A glutamate on a helix of the target, a kinesin light chain from a sordariomycete fungus, stood out in this site: the backbone of the starting nanobody's CDR2 loop gathered around it in a cluster of hydrogen bonds.

Target sequence: MLTSIGNLASTFWKQGRWEEAEKLNIRVLEARKTKLGANHPDTLVSMGNLASTYRIQGRWKEAEKLEVQALEMSKMKLGTDHPDTLASMNDLAGIYWDSTRFEEAKTLMRHCVQLRGVRLGDKHLDYLSAAKTLARWES

Starting nanobody: EVQLVESGGGVVQPGGSLRLSCVASRIDFSTLIMAWYRQTPGNQRDWLATIYFLGFTLYADSVKGRFTVSRDNAKNTVYLQMNSLRPEDTALYYCRDNTNGYWGQGTLVTVSS

Modelled complex:
Amino acid sequence: MLTSIGNLASTFWKQGRWEEAEKLNIRVLEARKTKLGANHPDTLVSMGNLASTYRIQGRWKEAEKLEVQALEMSKMKLGTDHPDTLASMNDLAGIYWDSTRFEEAKTLMRHCVQLRGVRLGDKHLDYLSAAKTLARWES
Amino acid sequence: EVQLVESGGGVVQPGGSLRLSCVASRIDFSTLIMAWYRQTPGNQRDWLATIYFLGFTLYADSVKGRFTVSRDNAKNTVYLQMNSLRPEDTALYYCRDNTNGYWGQGTLVTVSS
């Protein structure tokens, strides 16, 4: 049930139906908080999904708050180098970039690229995506 | 309305250390993303460091390894420990509540050569 609603939210997001995606992401997040707890890894993923929707809507303060909550809890529960922690770091850097906080964005993305390189290797798609993004931001 | 009061600035010799404090009032400090900036005359404010809710920190390259940001939520205070100070660190130092966008009034640090 919740996974299916999340998949529909992702579909709406890709179609540019961001208000509809937001409503579904809020439903999934609240349901997961209730069922699994606020600190459960799946709940943290839902925070990131909602933050991504706020980000593209230009609601950068709301996006930052949620992504930082997800990042810090993921760091504490799963570790600094865990793929989910690095995904939150990548997404937070994107929020900073979109809100013209360029030095913060680049600093955070450099950390993400470094850690993804060490843990996943330089041929991994997640590493390559972050490295390409950083190269664009530094050019 | 959030009020931020920086303190601890002063004159110090190159290679010296200084600790800045910033006390936040009228807010639940534990929910704030706090940051330090500095400004020299005629320039925009430069970001230095950020500290998040649970203590994750981020540093600008120019100060990494020399400056340490920390927070004490019980005292509603964020600190900036500045070591190995250089004349180019001379500036007006501001703390900022990045969550709500409020700035302090700044504290002057002078590193005499």

All structures and outcomes here came from computation, and none was measured in an experiment. Numbering runs sequentially along each chain and follows no antibody scheme.

That glutamate was the target's Glu72. Nearby, the binder's framework residue Trp47 lay against the target's Glu103, Glu104 and Thr107, and its Asp61 formed a salt bridge with the target's Arg110. Each mutant was built on the best design so far, the template, which only an improvement replaced. Mutated residues are always the binder's, and the residues they touched are the target's.

The first mutant was Phe53Met + Tyr59Thr + Asn98Ser. In CDR2, Phe53 had rested on Val68 and Gln69, its backbone bonded to Glu72, while Tyr59 grazed Thr107. Asn98 in CDR3 brushed Arg101 and Glu104. When assessed, this binder was predicted to outperform the starting design, and it became the template. Met53 kept Val68 and the backbone bond, Thr59 still grazed Thr107, and Ser98 had no lasting partner. These contacts did not explain the gain.

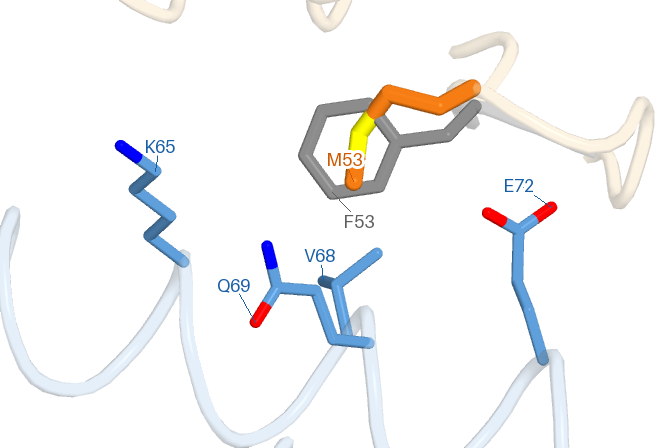
Phe53Met beside Lys65, Val68, Gln69 and Glu72, with the old side chain gray, the new one orange and the target's residues blue. Only one of the repeated predictions is pictured each time, with dashes for its possible hydrogen bonds; the description keeps to bonds found in a majority of the models.

Tyr52Met + Phe56Asn + Ser98Asp replaced both remaining aromatics in the middle of CDR2. Tyr52 had packed against Val68 and Glu72 and hydrogen-bonded to Tyr96, and Phe56 had covered Leu71, Glu72, Lys75 and Leu108. Compared with the template, the mutant showed a large loss of predicted affinity. It could not be placed reliably on the target, plausibly because so much nonpolar surface was gone.

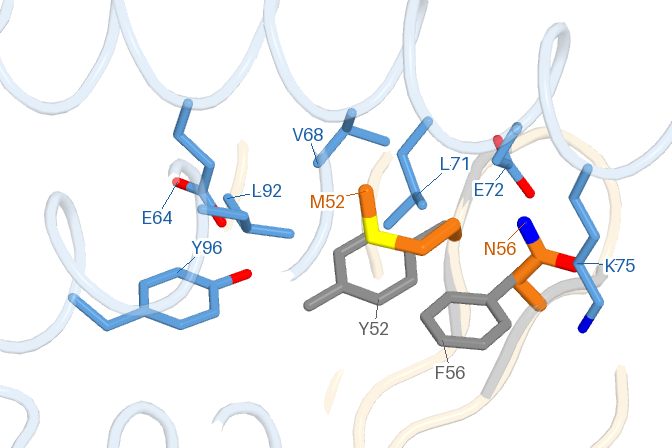
Tyr52Met and Phe56Asn, overlaid on the template's pose, near Val68, Leu71, Glu72, Lys75 and Tyr96.

Tyr52Asp + Leu54Ser + Leu58Glu changed Tyr52 along with Leu54, which leaned on Glu72 and bonded to it through the backbone, and Leu58, which lay on Thr107 and Leu108. The combination seemed to hurt modelled binding badly. No dependable pose emerged. New carboxylates probably suited neither the nonpolar patches nor the nearby Glu72 and Glu104.

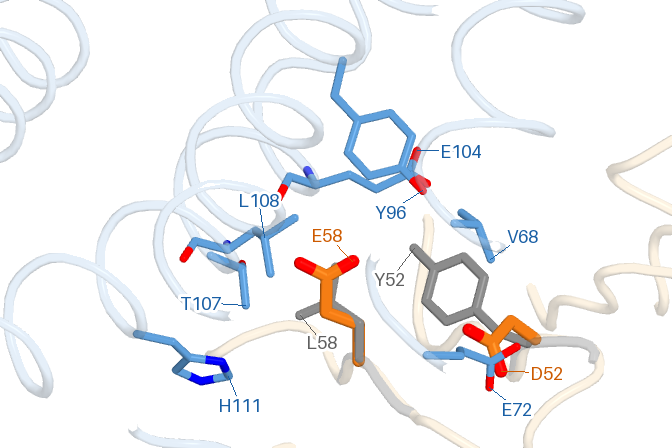
Tyr52Asp and Leu58Glu, overlaid on the template's pose, near Val68, Glu72, Tyr96, Glu104, Thr107 and Leu108.

Tyr52Gly + Leu54Phe removed the side chain that reached Tyr96 and enlarged the one leaning on Glu72. This pair strongly disfavored binding in the prediction. The binder's position became uncertain. Glycine may have left a cavity and loosened the loop, though the phenylalanine's share was unknown.

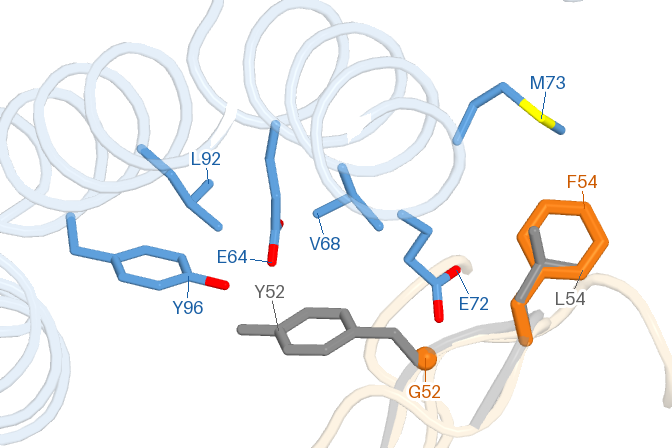
Tyr52Gly and Leu54Phe, overlaid on the template's pose, near Val68, Glu72, Met73 and Tyr96.

Leu54Met + Phe56Trp altered the leucine on Glu72 and the ring over Leu71, Lys75 and Leu108. With these mutations, the binder was expected to hold the target more avidly, and both were carried forward. Met54 reached Met76, and Trp56 kept those ring contacts. Around Glu72, Met53 gained packing, while Tyr52, Gly55 and position 56 lost interactions. A longer chain and a broader ring may together have buried more nonpolar surface.

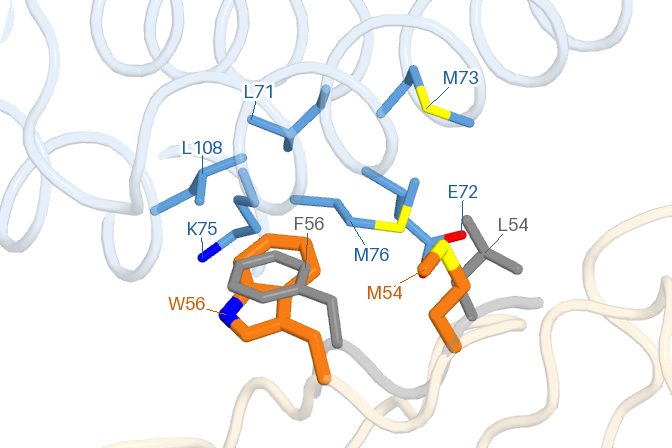
Leu54Met and Phe56Trp among Leu71, Glu72, Met73, Lys75, Met76 and Leu108.

Tyr52Ile changed only the tyrosine, which now touched Val68 and bonded to Tyr96. When it was applied, computed binding weakened sharply. No convincing complex formed, suggesting that hydrophobicity alone could not replace the tyrosine's shape and hydroxyl.

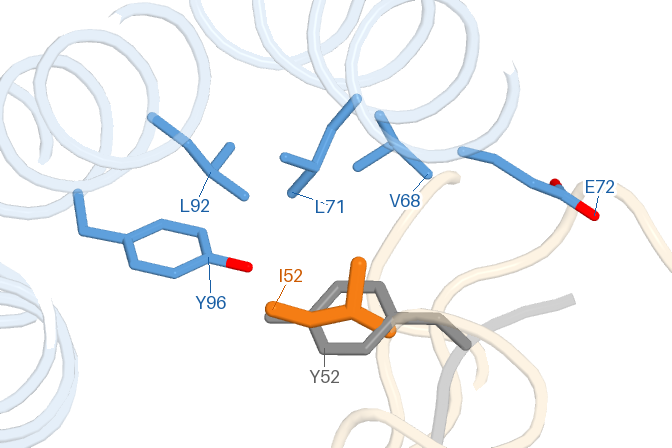
Tyr52Ile near Val68, Leu71, Glu72, Leu92 and Tyr96.

In Met53Pro + Met54Leu + Thr59Tyr, the outgoing Met53 had packed on Val68 and Glu72, Met54 had touched Glu72 and Met76, and Thr59 had skimmed Thr107. On assessment, the mutant was predicted to underperform the template. Pro53 made only glancing contacts, Leu54 missed Met76, and Tyr59 stayed peripheral. Proline was a likely contributor, since it lacks the amide hydrogen needed for position 53's backbone bond to Glu72.

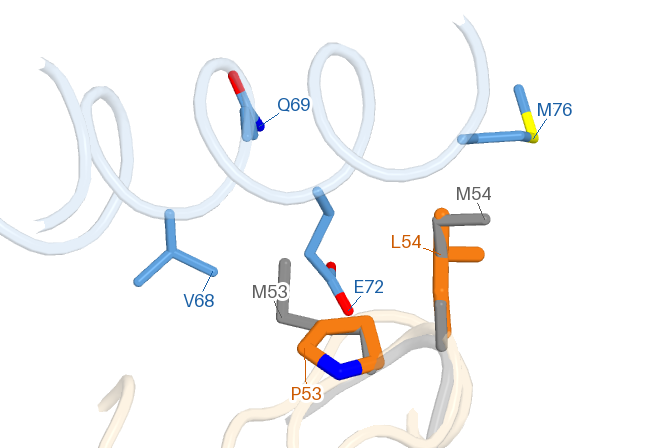
Met53Pro and Met54Leu beside Val68, Gln69, Glu72 and Met76.

Met54Tyr + Leu58Phe put rings in place of the methionine on Glu72 and Met76 and the leucine on Thr107 and Leu108. Relative to the template, predicted affinity fell steeply. The mutant found no trustworthy pose, perhaps because one or both rings were too bulky.

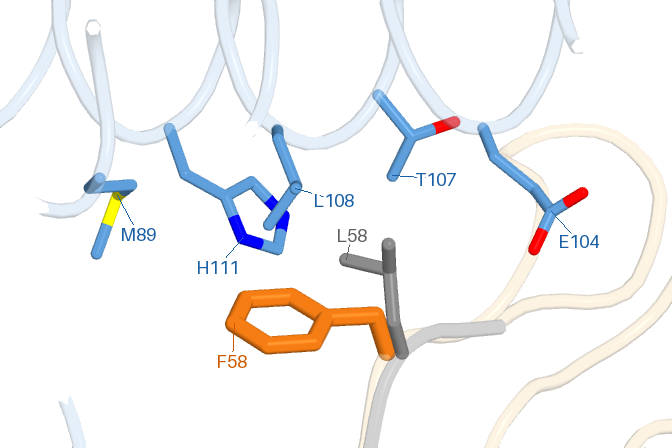
Leu58Phe near Glu104, Thr107, Leu108 and His111.

Ile33Pro + Leu58Val + Asn100Tyr spanned all the CDRs. Ile33 in CDR1 had packed on Glu64 and Val68, Leu58 on Thr107 and Leu108, and Asn100 in CDR3 had just reached Lys61. The changes appeared to do great harm to modelled binding. Pro33 only brushed Val68, Val58 lost Leu108, and Tyr100 remained marginal. The shorter side chains probably gave up more than a new bond from the binder's Ser98 backbone to Arg101 repaid.

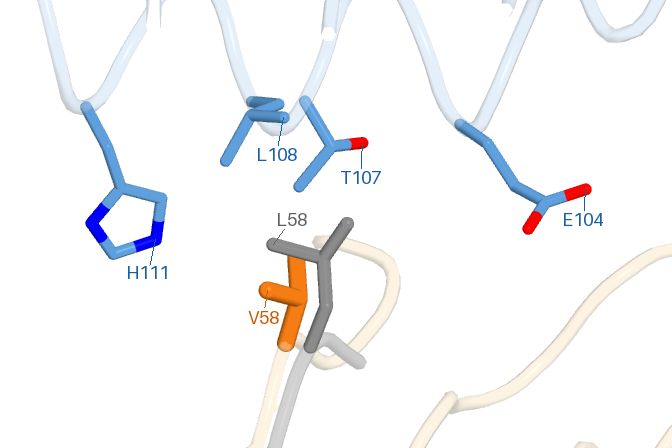
Leu58Val near Glu104, Thr107, Leu108 and His111.

Thr50Tyr enlarged a CDR2 residue that had scarcely reached Glu104. The mutation favored binding in the prediction and joined the template. Tyr50 packed against Tyr96 and Glu104 and hydrogen-bonded to Arg101 and Glu104. The binder's Tyr52, Gly55 and Trp56 regained interactions with Glu72, although Ile33 let go of Val68 and Met53 stopped packing on Glu72. Tyrosine apparently filled unused space while offering its hydroxyl to charged neighbors.

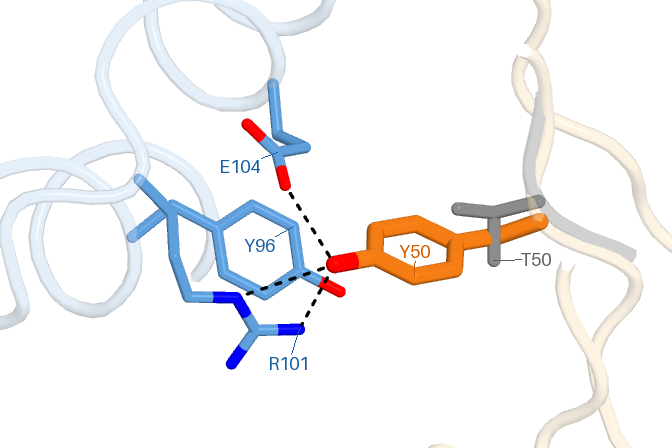
Thr50Tyr with Tyr96, Arg101 and Glu104.

Tyr52Gln + Leu58Phe + Ser98Pro changed the tyrosine bonded to Tyr96, the leucine on Thr107 and Leu108, and a serine whose backbone now bonded to Lys61. With these, the binder was expected to bind far less avidly. Its pose was unresolved. Losing the tyrosine may have been enough, but the mutations could not be separated.

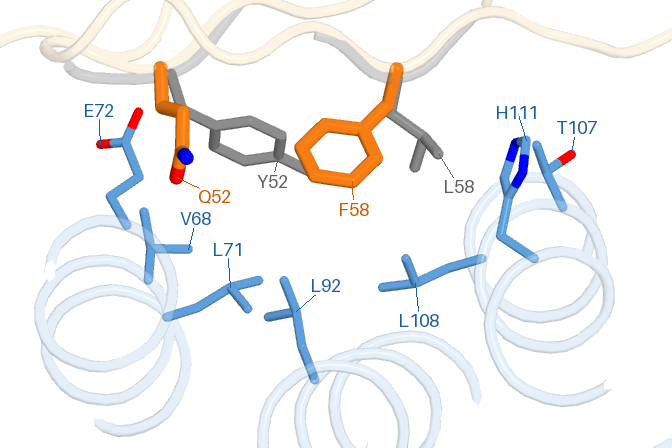
Tyr52Gln and Leu58Phe, overlaid on the template's pose, near Val68, Glu72, Thr107, Leu108 and His111.

Tyr52Phe removed just the hydroxyl from the ring that lay on Val68 and Glu72 and bonded to Tyr96. Once it was applied, the computed interaction weakened greatly. Phe52 retained only Val68. The binder's Gly55 and Trp56 also lost their backbone bonds to Glu72, and Ile33 left Glu64. The bond to Tyr96 therefore seemed to help position the whole loop, consistent with every other replacement of Tyr52.

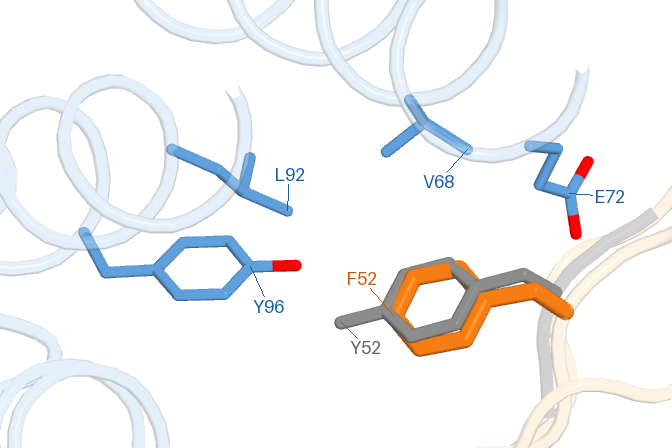
Tyr52Phe near Val68, Glu72, Leu92 and Tyr96.

Trp56Glu exchanged the indole lying across Leu71, Glu72, Lys75, Leu92 and Leu108 for a carboxylate. Assessed against the template, it was predicted to perform far worse. No credible pose remained. Although Lys75 offered a positive charge, this leucine-lined patch apparently needed a large nonpolar face, which the earlier asparagine had also lacked.

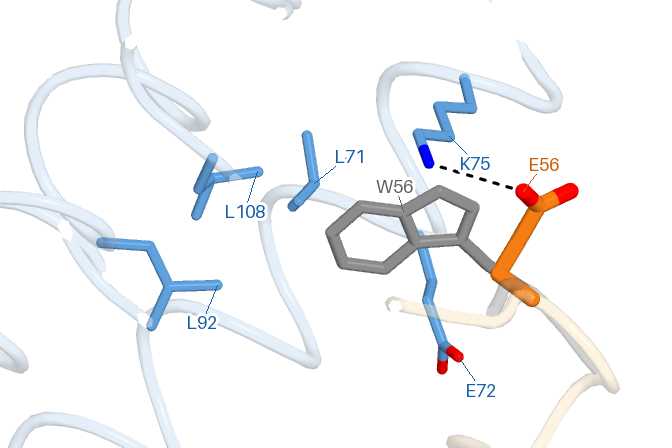
Trp56Glu near Leu71, Glu72, Lys75, Leu92 and Leu108.

Ser98Lys added a positive charge at the CDR3 position whose backbone bonded to Lys61. In comparison with the template, the mutant lost much of its predicted affinity. Lys98 formed a salt bridge with Glu64 but sat close to Arg101. The binder's Tyr50 lost its bond to that arginine, Ile33 left Glu64, and contacts around Glu72 were reshuffled. Repulsion and disturbed neighbors probably outweighed the new ion pair.

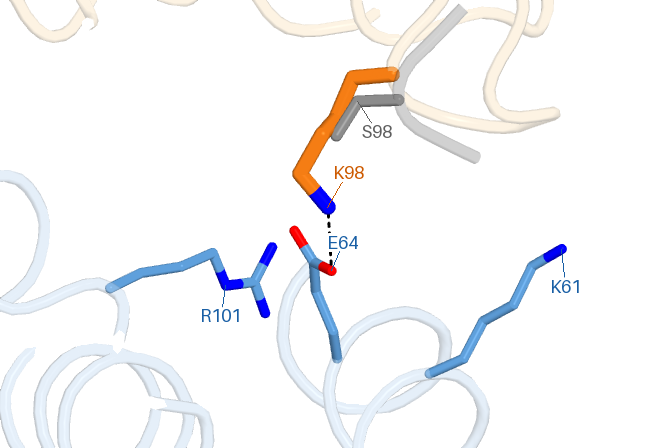
Ser98Lys among Lys61, Glu64 and Arg101.

Met54Leu shortened a side chain that by now touched Glu72, Met73 and Met76. It seemed to make little difference to modelled binding, so the methionine stayed. Leu54 lost both target methionines but kept its packing and backbone bond at Glu72. The extra reach thus appeared dispensable, hinting that Trp56 had driven their earlier joint gain and that Met54Leu contributed little to the Pro53 mutant's loss.

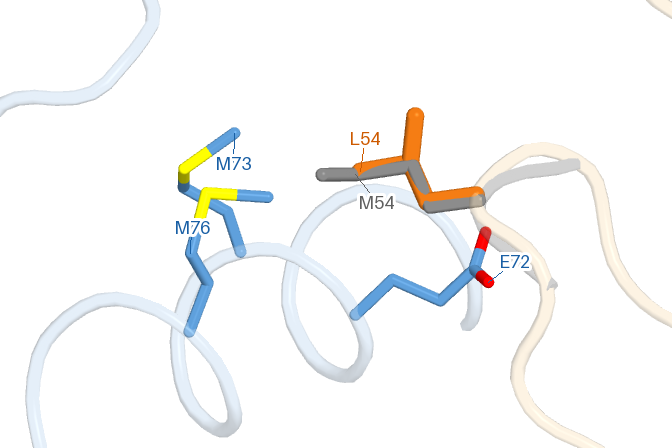
Met54Leu beside Glu72, Met73 and Met76.

Tyr50Gln + Thr59Tyr replaced the ring that engaged Tyr96, Arg101 and Glu104, and the threonine grazing Thr107. The pair heavily disfavored binding in the prediction. Gln50 held only Glu104, Tyr59 still hardly met the target, and the binder's Tyr52, Gly55 and Trp56 lost interactions with Glu72. The missing ring at position 50 was the likelier cause, though Tyr59 could not be cleared.

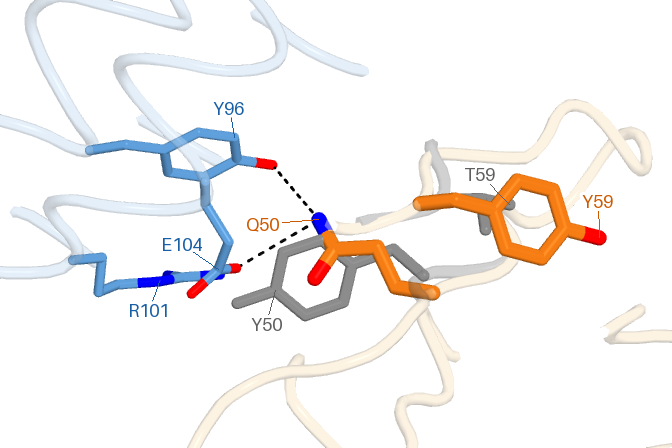
Tyr50Gln and Thr59Tyr, with Tyr96, Arg101 and Glu104.

The best design overall carried Thr50Tyr + Phe53Met + Leu54Met + Phe56Trp + Tyr59Thr + Asn98Ser. It was predicted to bind far better than the starting nanobody, with a confidently modelled interface.

Final nanobody: EVQLVESGGGVVQPGGSLRLSCVASRIDFSTLIMAWYRQTPGNQRDWLAYIYMMGWTLTADSVKGRFTVSRDNAKNTVYLQMNSLRPEDTALYYCRDSTNGYWGQGTLVTVSS

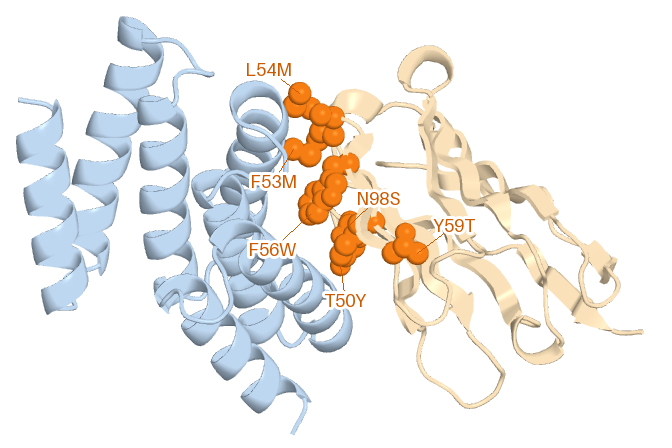
The final complex, with the target pale blue, the binder pale orange and the side chains that differ from the start as orange spheres.

For this target, the predictions favored a CDR2 whose backbone at positions 53 to 56 bonded to the target's Glu72, supported by aromatic side chains. Position 52 needed tyrosine, hydroxyl included, to reach the target's Tyr96. Position 50 did best with tyrosine against the target's Tyr96, Arg101 and Glu104, and position 56 with a large aromatic on its leucine patch. Position 54 accepted methionine or leucine. Leucine at 58 looked safest, although its replacements were tested only in combination. The framework's Trp47 and Asp61 kept their contacts but were never varied.

The predictions argued against any replacement of Tyr52, a polar or acidic residue at 56, lysine at 98 beside the target's Arg101 and, less certainly, proline at 33 or 53.